The target is an N-acetylmuramoyl-L-alanine amidase family protein from Sporomusa rhizae.

Target sequence: MLGIINQGHAPKGNPDPGAINPITGLRESDITYLLGEEMAGFLRAAGHEIIVIQSDSLTEIVAAANDNDADYFISIHCNSAEDPAAEGFEVYTTPGQTAADPLATAIINQTKAAFPETKFREDWGDNDPDKEANYYVLRNTVCPAVLIECGFISNRKEQTNMQDPAWRTKMTAAWARGVTDWQVAL

Starting minibinder sequence: MATSDIDRLASAFAAAQRENPKRILRVSLDDEEQAERLVRELEKRLGKRIRAEIRKVPGGVLVEVEPRP

Here is the predicted structure of the unmutated complex.
């Protein structure tokens, strides 16, 4: 399988760092970079071909998936809220696009198994745990496409987790197991 | 990954760089042969407008592309 992993926002935060923790200065774009490279390492070891891309050009990101006939697409982001207590893990798919639902569910289930104490932000209205939003990179990508909000960079505990290499390894290993579970169920 | 897949990646970034000459690209690929081919294809399209670096990462090879000052 060929997978596209999109690390949210721009390389080195230029021009787009994504969300920034207002106290520590931690940039979303640095965390998505680290998470995306580590997830790719697990998937490549499992025999996947992987293109990891970080760019502020949404059209370039979509082209990387569509022009290469990718089998799946995963965008990695960090959430942010004005309320510093906001927390949790969530996965988004495109409204009305059901092909990505099994992929999103598999990632969520493996993340739950690895992090049973983490809050999971879910919408079971469609009998699956993923949420729906009209993100450009999901809507315009032809293959099954999901967006991971790995936690709130605005939350003290969660931004500390994001900076912890052991947390990042455990989290990305769980996501890679989710992709593998989805692949074998096809 | 086929040679045409690398060519398409190079074409997509060349278009993005022309739209905004300040763009930086990070692309991580499975092996060094793919990364070297991407850099050659980018240099063909953009020439002295860019500077590219290749380095090893876990399980792959990273290409980082920056605009020249």
């Amino acid at each position: 399988m060929l997978g596209i992993i999109n690390q949210g926002h721009a390389p080195k935060g230029n021009p787009d760092p994504g969300a920034i923790n207002p106290i520590t200065g931690l940039r979303e774009s640095d965390i998505t970079y680290l998470l995306g490279e580590e997830m790719a390492g697990f998937l490549r070891a499992a025999g996947h071909e992987i293109i990891v891309i970080q760019s502020d050009s949404l059209t370039e990101i979509v082209a990387a998936a569509n022009d290469n006939d990718a089998d799946y697409f995963i965008s990695i982001h960090c959430n942010s809220a004005e309320d510093p207590a906001a927390e949790g893990f969530e996965v988004y798919t495109t409204p009305g696009q059901t092909a990505a639902d099994p992929l999103a569910t598999a990632i969520i289930n493996q993340t739950k198994a690895a992090f049973p104490e983490t809050k999971f932000r879910e919408d079971w209205g469609d009998n699956d745990p993923d949420k729906e939003a009209n993100y450009y990179v999901l809507r315009n990508t032809v293959c099954p496409a999901v967006l991971i909000e790995c936690g709130f960079i605005s939350n003290r505990k969660e931004q500390t987790n994001m900076q912890d290499p052991a947390w990042r390894t455990k989290m990305t290993a769980a996501w890679a197991r989710g992709v593998t579970d989805w692949q074998v169920a096809l | 990954m086929a040679t045409s897949d690398i060519d398409r990646l190079a074409s997509a970034f060349a278009a993005a760089q022309r739209e905004n000459p300040k763009r930086i690209l990070r692309v991580s690929l499975d092996d060094e042969e793919q990364a070297e081919r991407l850099v050659r294809e980018l240099e063909k399209r953009l020439g002295k407008r860019i500077r590219a670096e290749i380095r090893k990462v876990p399980g792959g090879v990273l290409v980082e592309v920056e605009p020249r000052p």

All structures and binding outcomes described here are computed predictions, not measurements.

## Variant 1: S28D

The model predicts that S28D greatly weakens the interface, so the starting design remains the parent, the best design so far. Binder Ser28, in strand 1, hydrogen-bonds to target Glu37 and Arg44 and pairs its backbone with target Val52. With aspartate, the binder cannot be placed reliably. A negative charge beside Glu37 is a plausible cause.

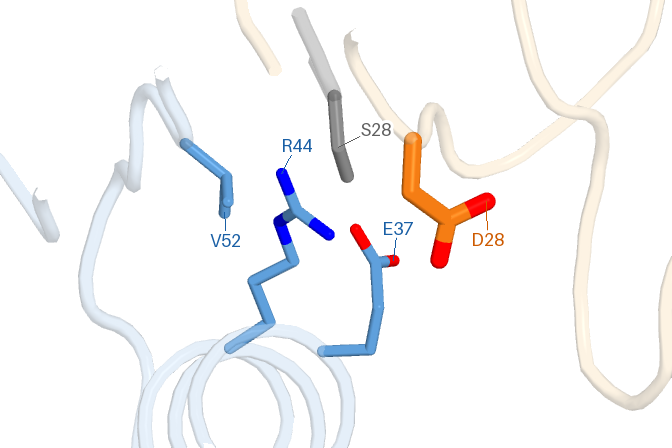
S28D is shown with the old side chain in gray, the new one in orange, and target Glu37, Arg44 and Val52 in blue. Dashes in these pictures mark polar contacts in a single prediction; the text goes by what most predictions agree on, which may be fewer bonds.

## Variant 2: D30N

The predicted effect of D30N on binding is a large improvement, and this variant becomes the parent. Binder Asp30, in a loop, forms a salt bridge with target Arg44 but lies close to the negative charge of target Glu49. Asparagine hydrogen-bonds to Arg44, keeps the bond to the backbone of target Ile50 and adds one to that of His48. Relief of repulsion and the amide's ability to donate hydrogen bonds probably outweigh the lost salt bridge.

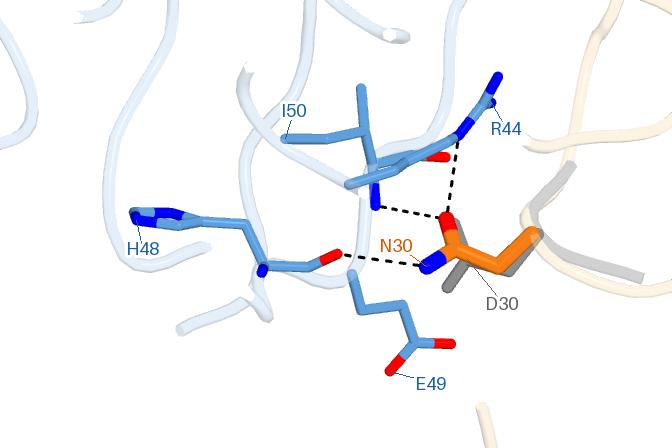
D30N is shown with target Arg44, His48, Glu49 and Ile50.

## Variant 3: N30Q

Modelling places N30Q far below the parent, and Asn30 stays. Glutamine makes the same kinds of contact with target Arg44, His48, Glu49 and Ile50, so the contacts do not explain the drop. Its extra methylene may make those bonds possible only with strain.

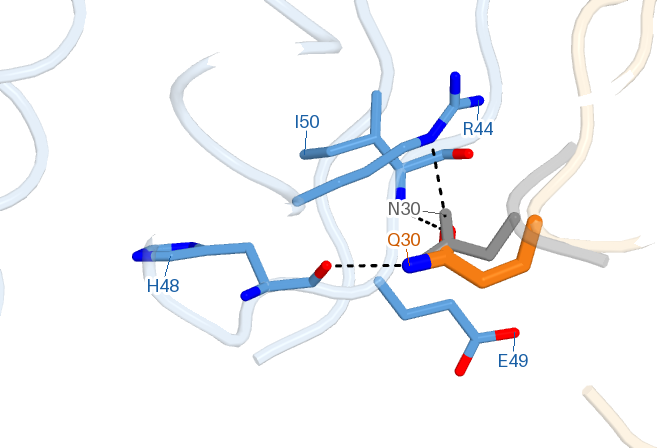
N30Q is shown with target Arg44, His48, Glu49 and Ile50.

## Variant 4: I24R

The model predicts that I24R leaves binding about the same, and the edit is not kept. Either side chain at this binder loop position rests against target Pro11, arginine presumably through its aliphatic stem. The salt bridge between binder Glu64 and target Lys12 disappears without an evident net cost.

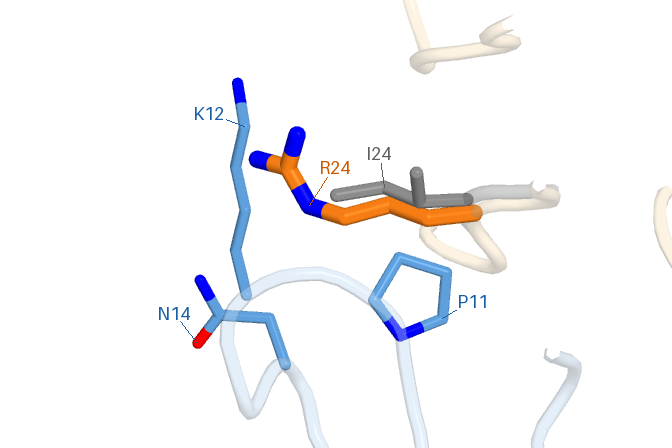
I24R is shown with target Pro11, Lys12 and Asn14.

## Variant 5: L9M/S28D

Judged against the parent, L9M/S28D brings a large reduction in predicted binding and is discarded. In the parent, binder Leu9 in helix 1 contacts target Ala64, while binder Ser28 bonds to target Glu37, Arg44 and Val52. The variant has no dependable bound structure. S28D alone had the same effect earlier and is probably sufficient here, leaving the effect of methionine unknown.

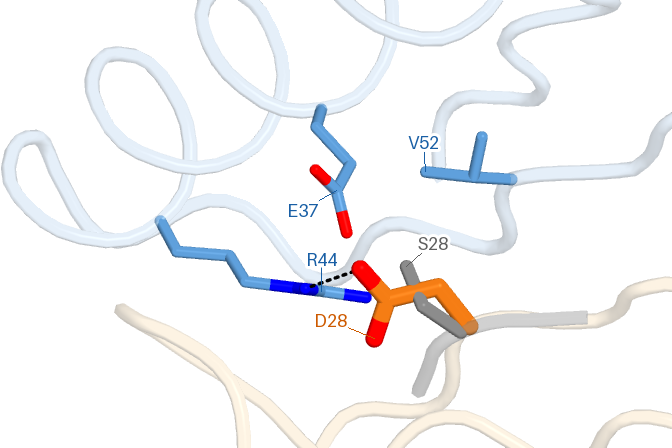
The S28D edit is shown with target Glu37, Arg44 and Val52.

## Variant 6: L29S/E66F

The prediction for L29S/E66F falls below the parent, and neither edit is kept. Binder Leu29, in strand 1, lies against target Ile51, whereas serine only grazes target Arg44 and Ile50. In binder strand 3, Phe66 replaces a salt bridge to target Lys12 with packing. Binder Glu64 also loses its bridge to that lysine, and the like charge of binder Arg26 now sits near it. Binder Leu9 and Ala16 lose contacts too. Both reduced hydrophobic packing and poorer charge pairing may contribute.

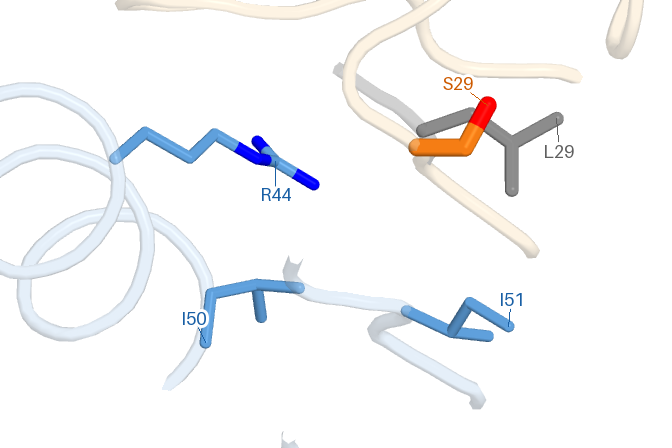
The L29S edit is shown with target Arg44, Ile50 and Ile51.

## Variant 7: M1E

According to the model, M1E leaves the interface about as strong, and the parent is retained. Binder Met1 touches target Glu49 and Ile51 and bonds to Glu49 through its backbone. Glutamate makes no lasting contact, while the backbone of binder Asp5 gains a hydrogen bond to target Asn68. The terminal contacts appear dispensable or easily offset.

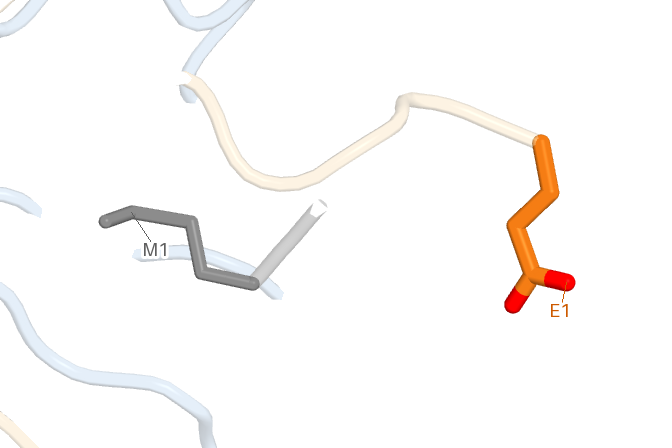
M1E is shown with the old binder superimposed on the new pose and no target residue near enough to draw.

## Variant 8: L62Q

The computed effect of L62Q on binding is an improvement, and the edit is carried forward. Binder Leu62, in strand 3, sits against target Tyr33. Glutamine preserves that contact and adds a hydrogen bond to the tyrosine, while binder Arg55 loses its own bond to it. The gain may come from a side chain that suits both the ring and its hydroxyl.

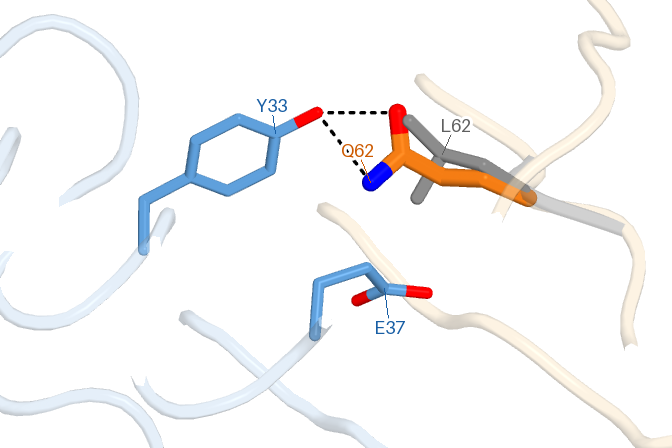
L62Q is shown with target Tyr33 and Glu37.

## Variant 9: A12S

Modelling puts A12S level with the parent, which is unchanged. Binder position 12, in helix 1, only brushes target Glu60 and Ala63 as either alanine or serine. The added hydroxyl finds no steady partner on the target, consistent with the neutral result.

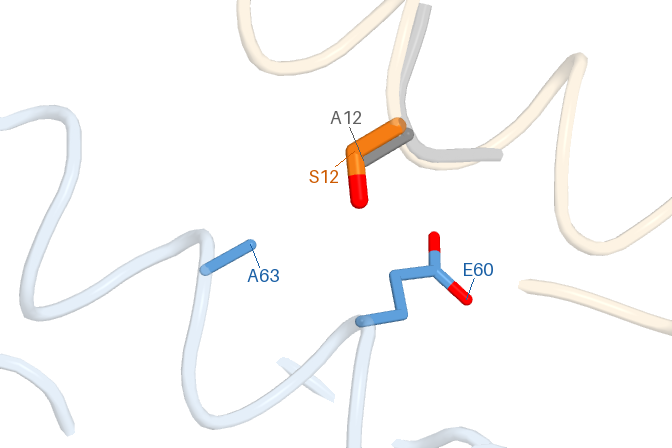
A12S is shown with target Glu60 and Ala63.

## Variant 10: D5Q/L25I

The model predicts that D5Q/L25I strengthens the interface, and both edits enter the parent. In binder helix 1, Gln5 contacts target Asn68 as aspartate did, but removes a negative charge facing an acidic target helix. In strand 1, binder residue 25 shifts its contact from target Ile53 to Ser55. Binder Phe13 now reaches Ile53, and binder Leu9 reaches target Ile51. Closer hydrophobic packing could explain the gain, but neither edit is tested alone.

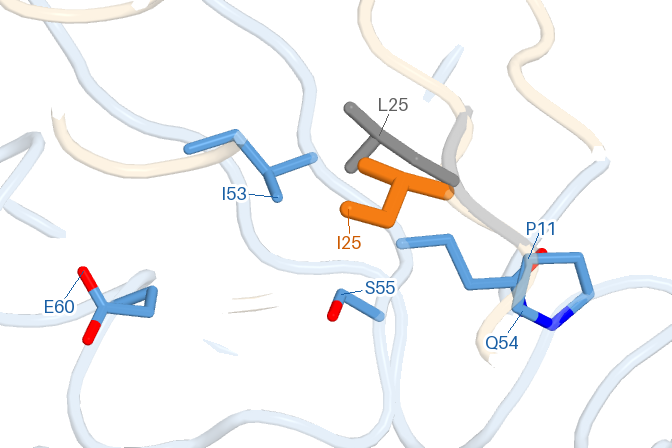
The L25I edit is shown with target Pro11, Ile53, Gln54, Ser55 and Glu60.

## Variant 11: V57K

The expected effect of V57K is a reduction in binding, so valine stays. Binder Val57, in strand 2, leans on target Glu37. Lysine keeps this contact and hydrogen-bonds to target Tyr33, but forms no salt bridge with the glutamate. The contacts do not account for the loss, although the cost of partly burying a flexible, charged side chain might.

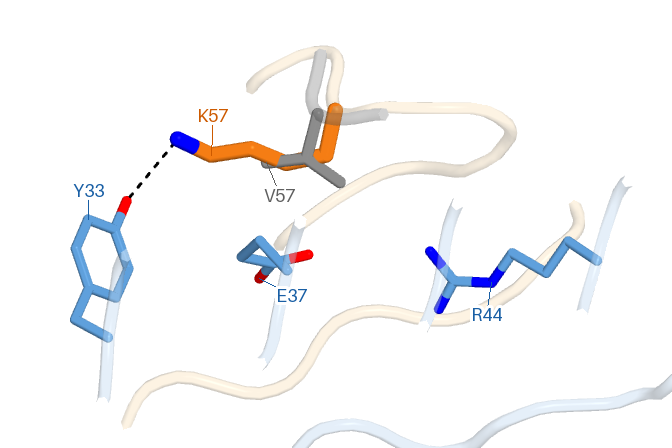
V57K is shown with target Tyr33, Glu37 and Arg44.

## Variant 12: K56P

In predicted binding, K56P ranks alongside the parent and is not adopted. Neither lysine nor proline at this position in binder strand 2 engages the target consistently. Proline often disrupts strands, but no penalty is apparent here.

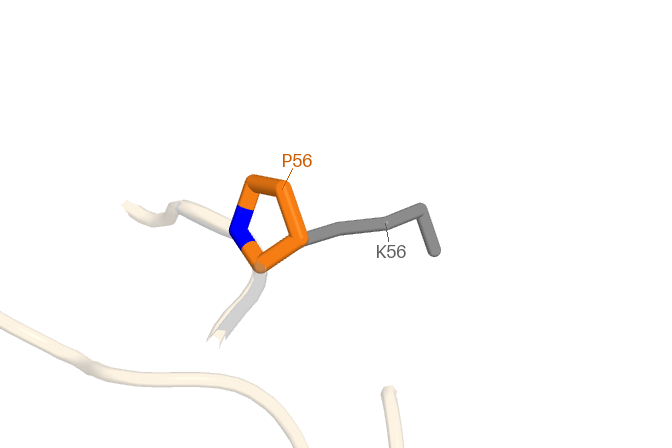
K56P is shown, with no target residue close enough to draw.

## Variant 13: E33D

The model indicates that E33D leaves the interface intact, and the parent stands. Binder Glu33 lies in helix 2 and makes no persistent contact with the target. Aspartate shortens the side chain, keeps its charge and likewise stays out of the interface.

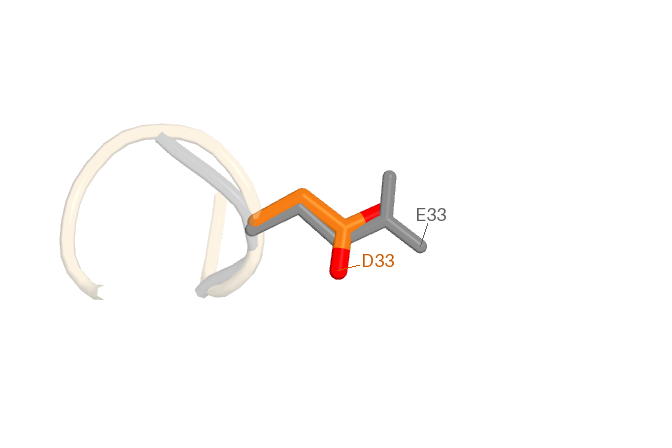
E33D is shown, with no target residue within drawing range.

## Variant 14: A12G

The predicted effect of A12G on binding is neutral, and alanine is retained. Removing the methyl group from binder helix 1 leaves only a glancing contact with target Glu60, and binder Arg8 stops packing against target Asp67. Together with A12S, this suggests that the choice among small residues matters little here.

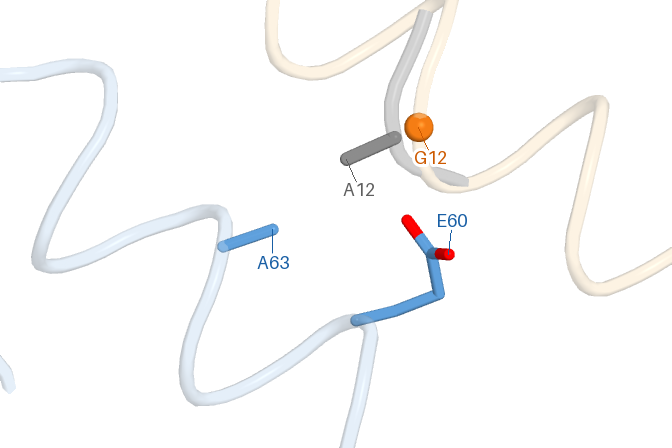
A12G is shown with target Glu60 and Ala63.

## Variant 15: G60Y

Modelling ranks G60Y far below the parent, and the edit is dropped. Binder Gly60, in strand 3, scarcely reaches target Arg44. Tyrosine presses against target Glu37 and Arg44, but binder Ser28 loses a hydrogen bond to Arg44, binder Val57 leaves Glu37, and binder Arg26 loses a hydrogen bond to target Gln54. The ring seems to crowd out interactions more useful than those it adds.

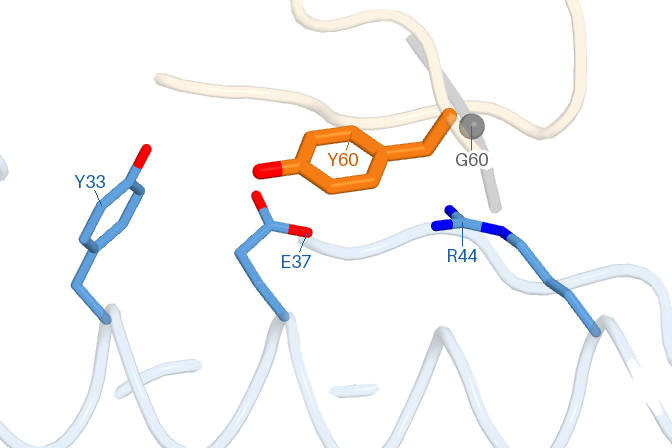
G60Y is shown with target Tyr33, Glu37 and Arg44.

## Variant 16: Q5T

The model predicts that Q5T preserves the interface without improving it, so Gln5 stays. Threonine in binder helix 1 contacts target Asn68 as glutamine does, suggesting that this site accepts neutral polar side chains of different lengths.

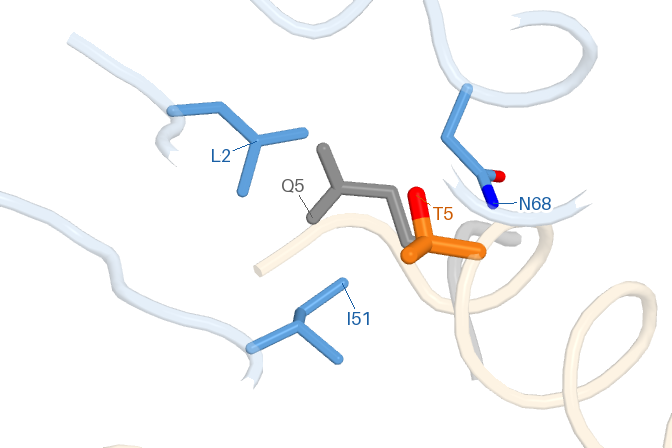
Q5T is shown with target Leu2, Ile51 and Asn68.

## Variant 17: A15V/L29H

Relative to the parent, A15V/L29H causes a large reduction in computed binding and is not kept. Binder Ala15, in helix 1, only skims target Glu60, and valine holds no stable contact. In strand 1, binder His29 trades leucine's packing against target Ile51 for contact and a hydrogen bond with target Glu49, which loses its bond to binder Gln34. The decline with L29S/E66F also points to the Ile51 contact, although neither variant isolates position 29.

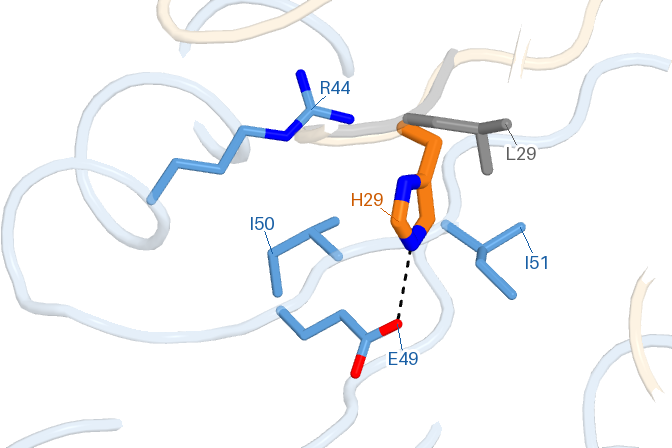
The L29H edit is shown with target Arg44, Glu49, Ile50 and Ile51.

## Variant 18: L9F

The prediction places L9F below the parent, and leucine is retained. Binder Leu9, in helix 1, fits against target Ile51 and Ala64. Phenylalanine keeps Ile51 but exchanges Ala64 for target Ile53, which binder Phe13 no longer reaches. Binder Gln34 and Pro58 also lose interactions with target Glu49 and Glu37, respectively. The larger ring may compete with Phe13 and shift the binder.

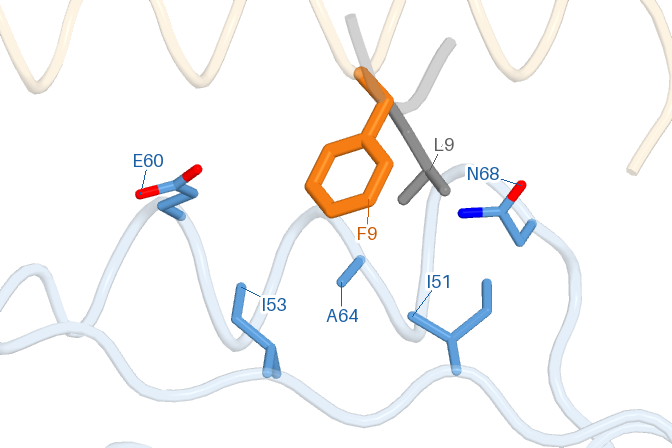
L9F is shown with target Ile51, Ile53, Glu60, Ala64 and Asn68.

## Final design

The best design overall is variant 10, which carries D5Q/L25I/D30N/L62Q and is predicted to bind far better than the starting design, with a confidently modelled interface.

Final sequence: MATSQIDRLASAFAAAQRENPKRIIRVSLNDEEQAERLVRELEKRLGKRIRAEIRKVPGGVQVEVEPRP

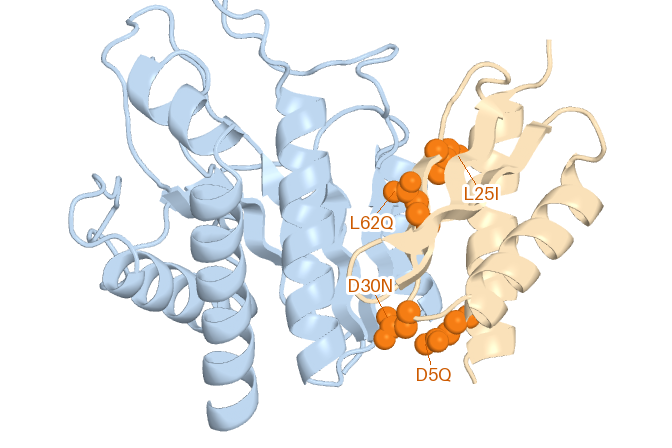
The final complex is shown with the target in pale blue, the binder in pale orange and the side chains that differ from the start as orange spheres.

## What the predictions favor

The predictions favor a binder strand that pairs with the target's strand, through the backbones of binder Arg26 and Ser28 opposite target Gln54 and Val52. Small, neutral hydrogen-bonding side chains suit the mixed charges of target Glu37, Arg44 and Glu49: serine at binder position 28 and asparagine at 30. Aspartate at either position, or the longer glutamine at 30, is strongly disfavored. At binder position 62, glutamine is preferred to leucine, and in the final model it bonds to target Tyr33 and Glu37.

Target Ile51 and Ile53 appear to need closely fitting hydrophobic cover, supplied by binder Leu9, Phe13 and Leu29. Binder Gln5 and Ile25 are favored as a pair, with threonine serving about as well at 5. At the margins, binder Arg23 pairs with target Asp56, and binder Glu64 and Glu66 with target Lys12, although the Glu64 bridge seems expendable.

The predictions argue against phenylalanine at binder position 9, lysine at 57 and especially tyrosine at 60, even though each makes new contacts. Polar residues at 29 also look unfavorable, on the evidence of combined edits only. Binder positions 1, 12, 24, 33 and 56 tolerate the edits tried but gain no predicted affinity from them.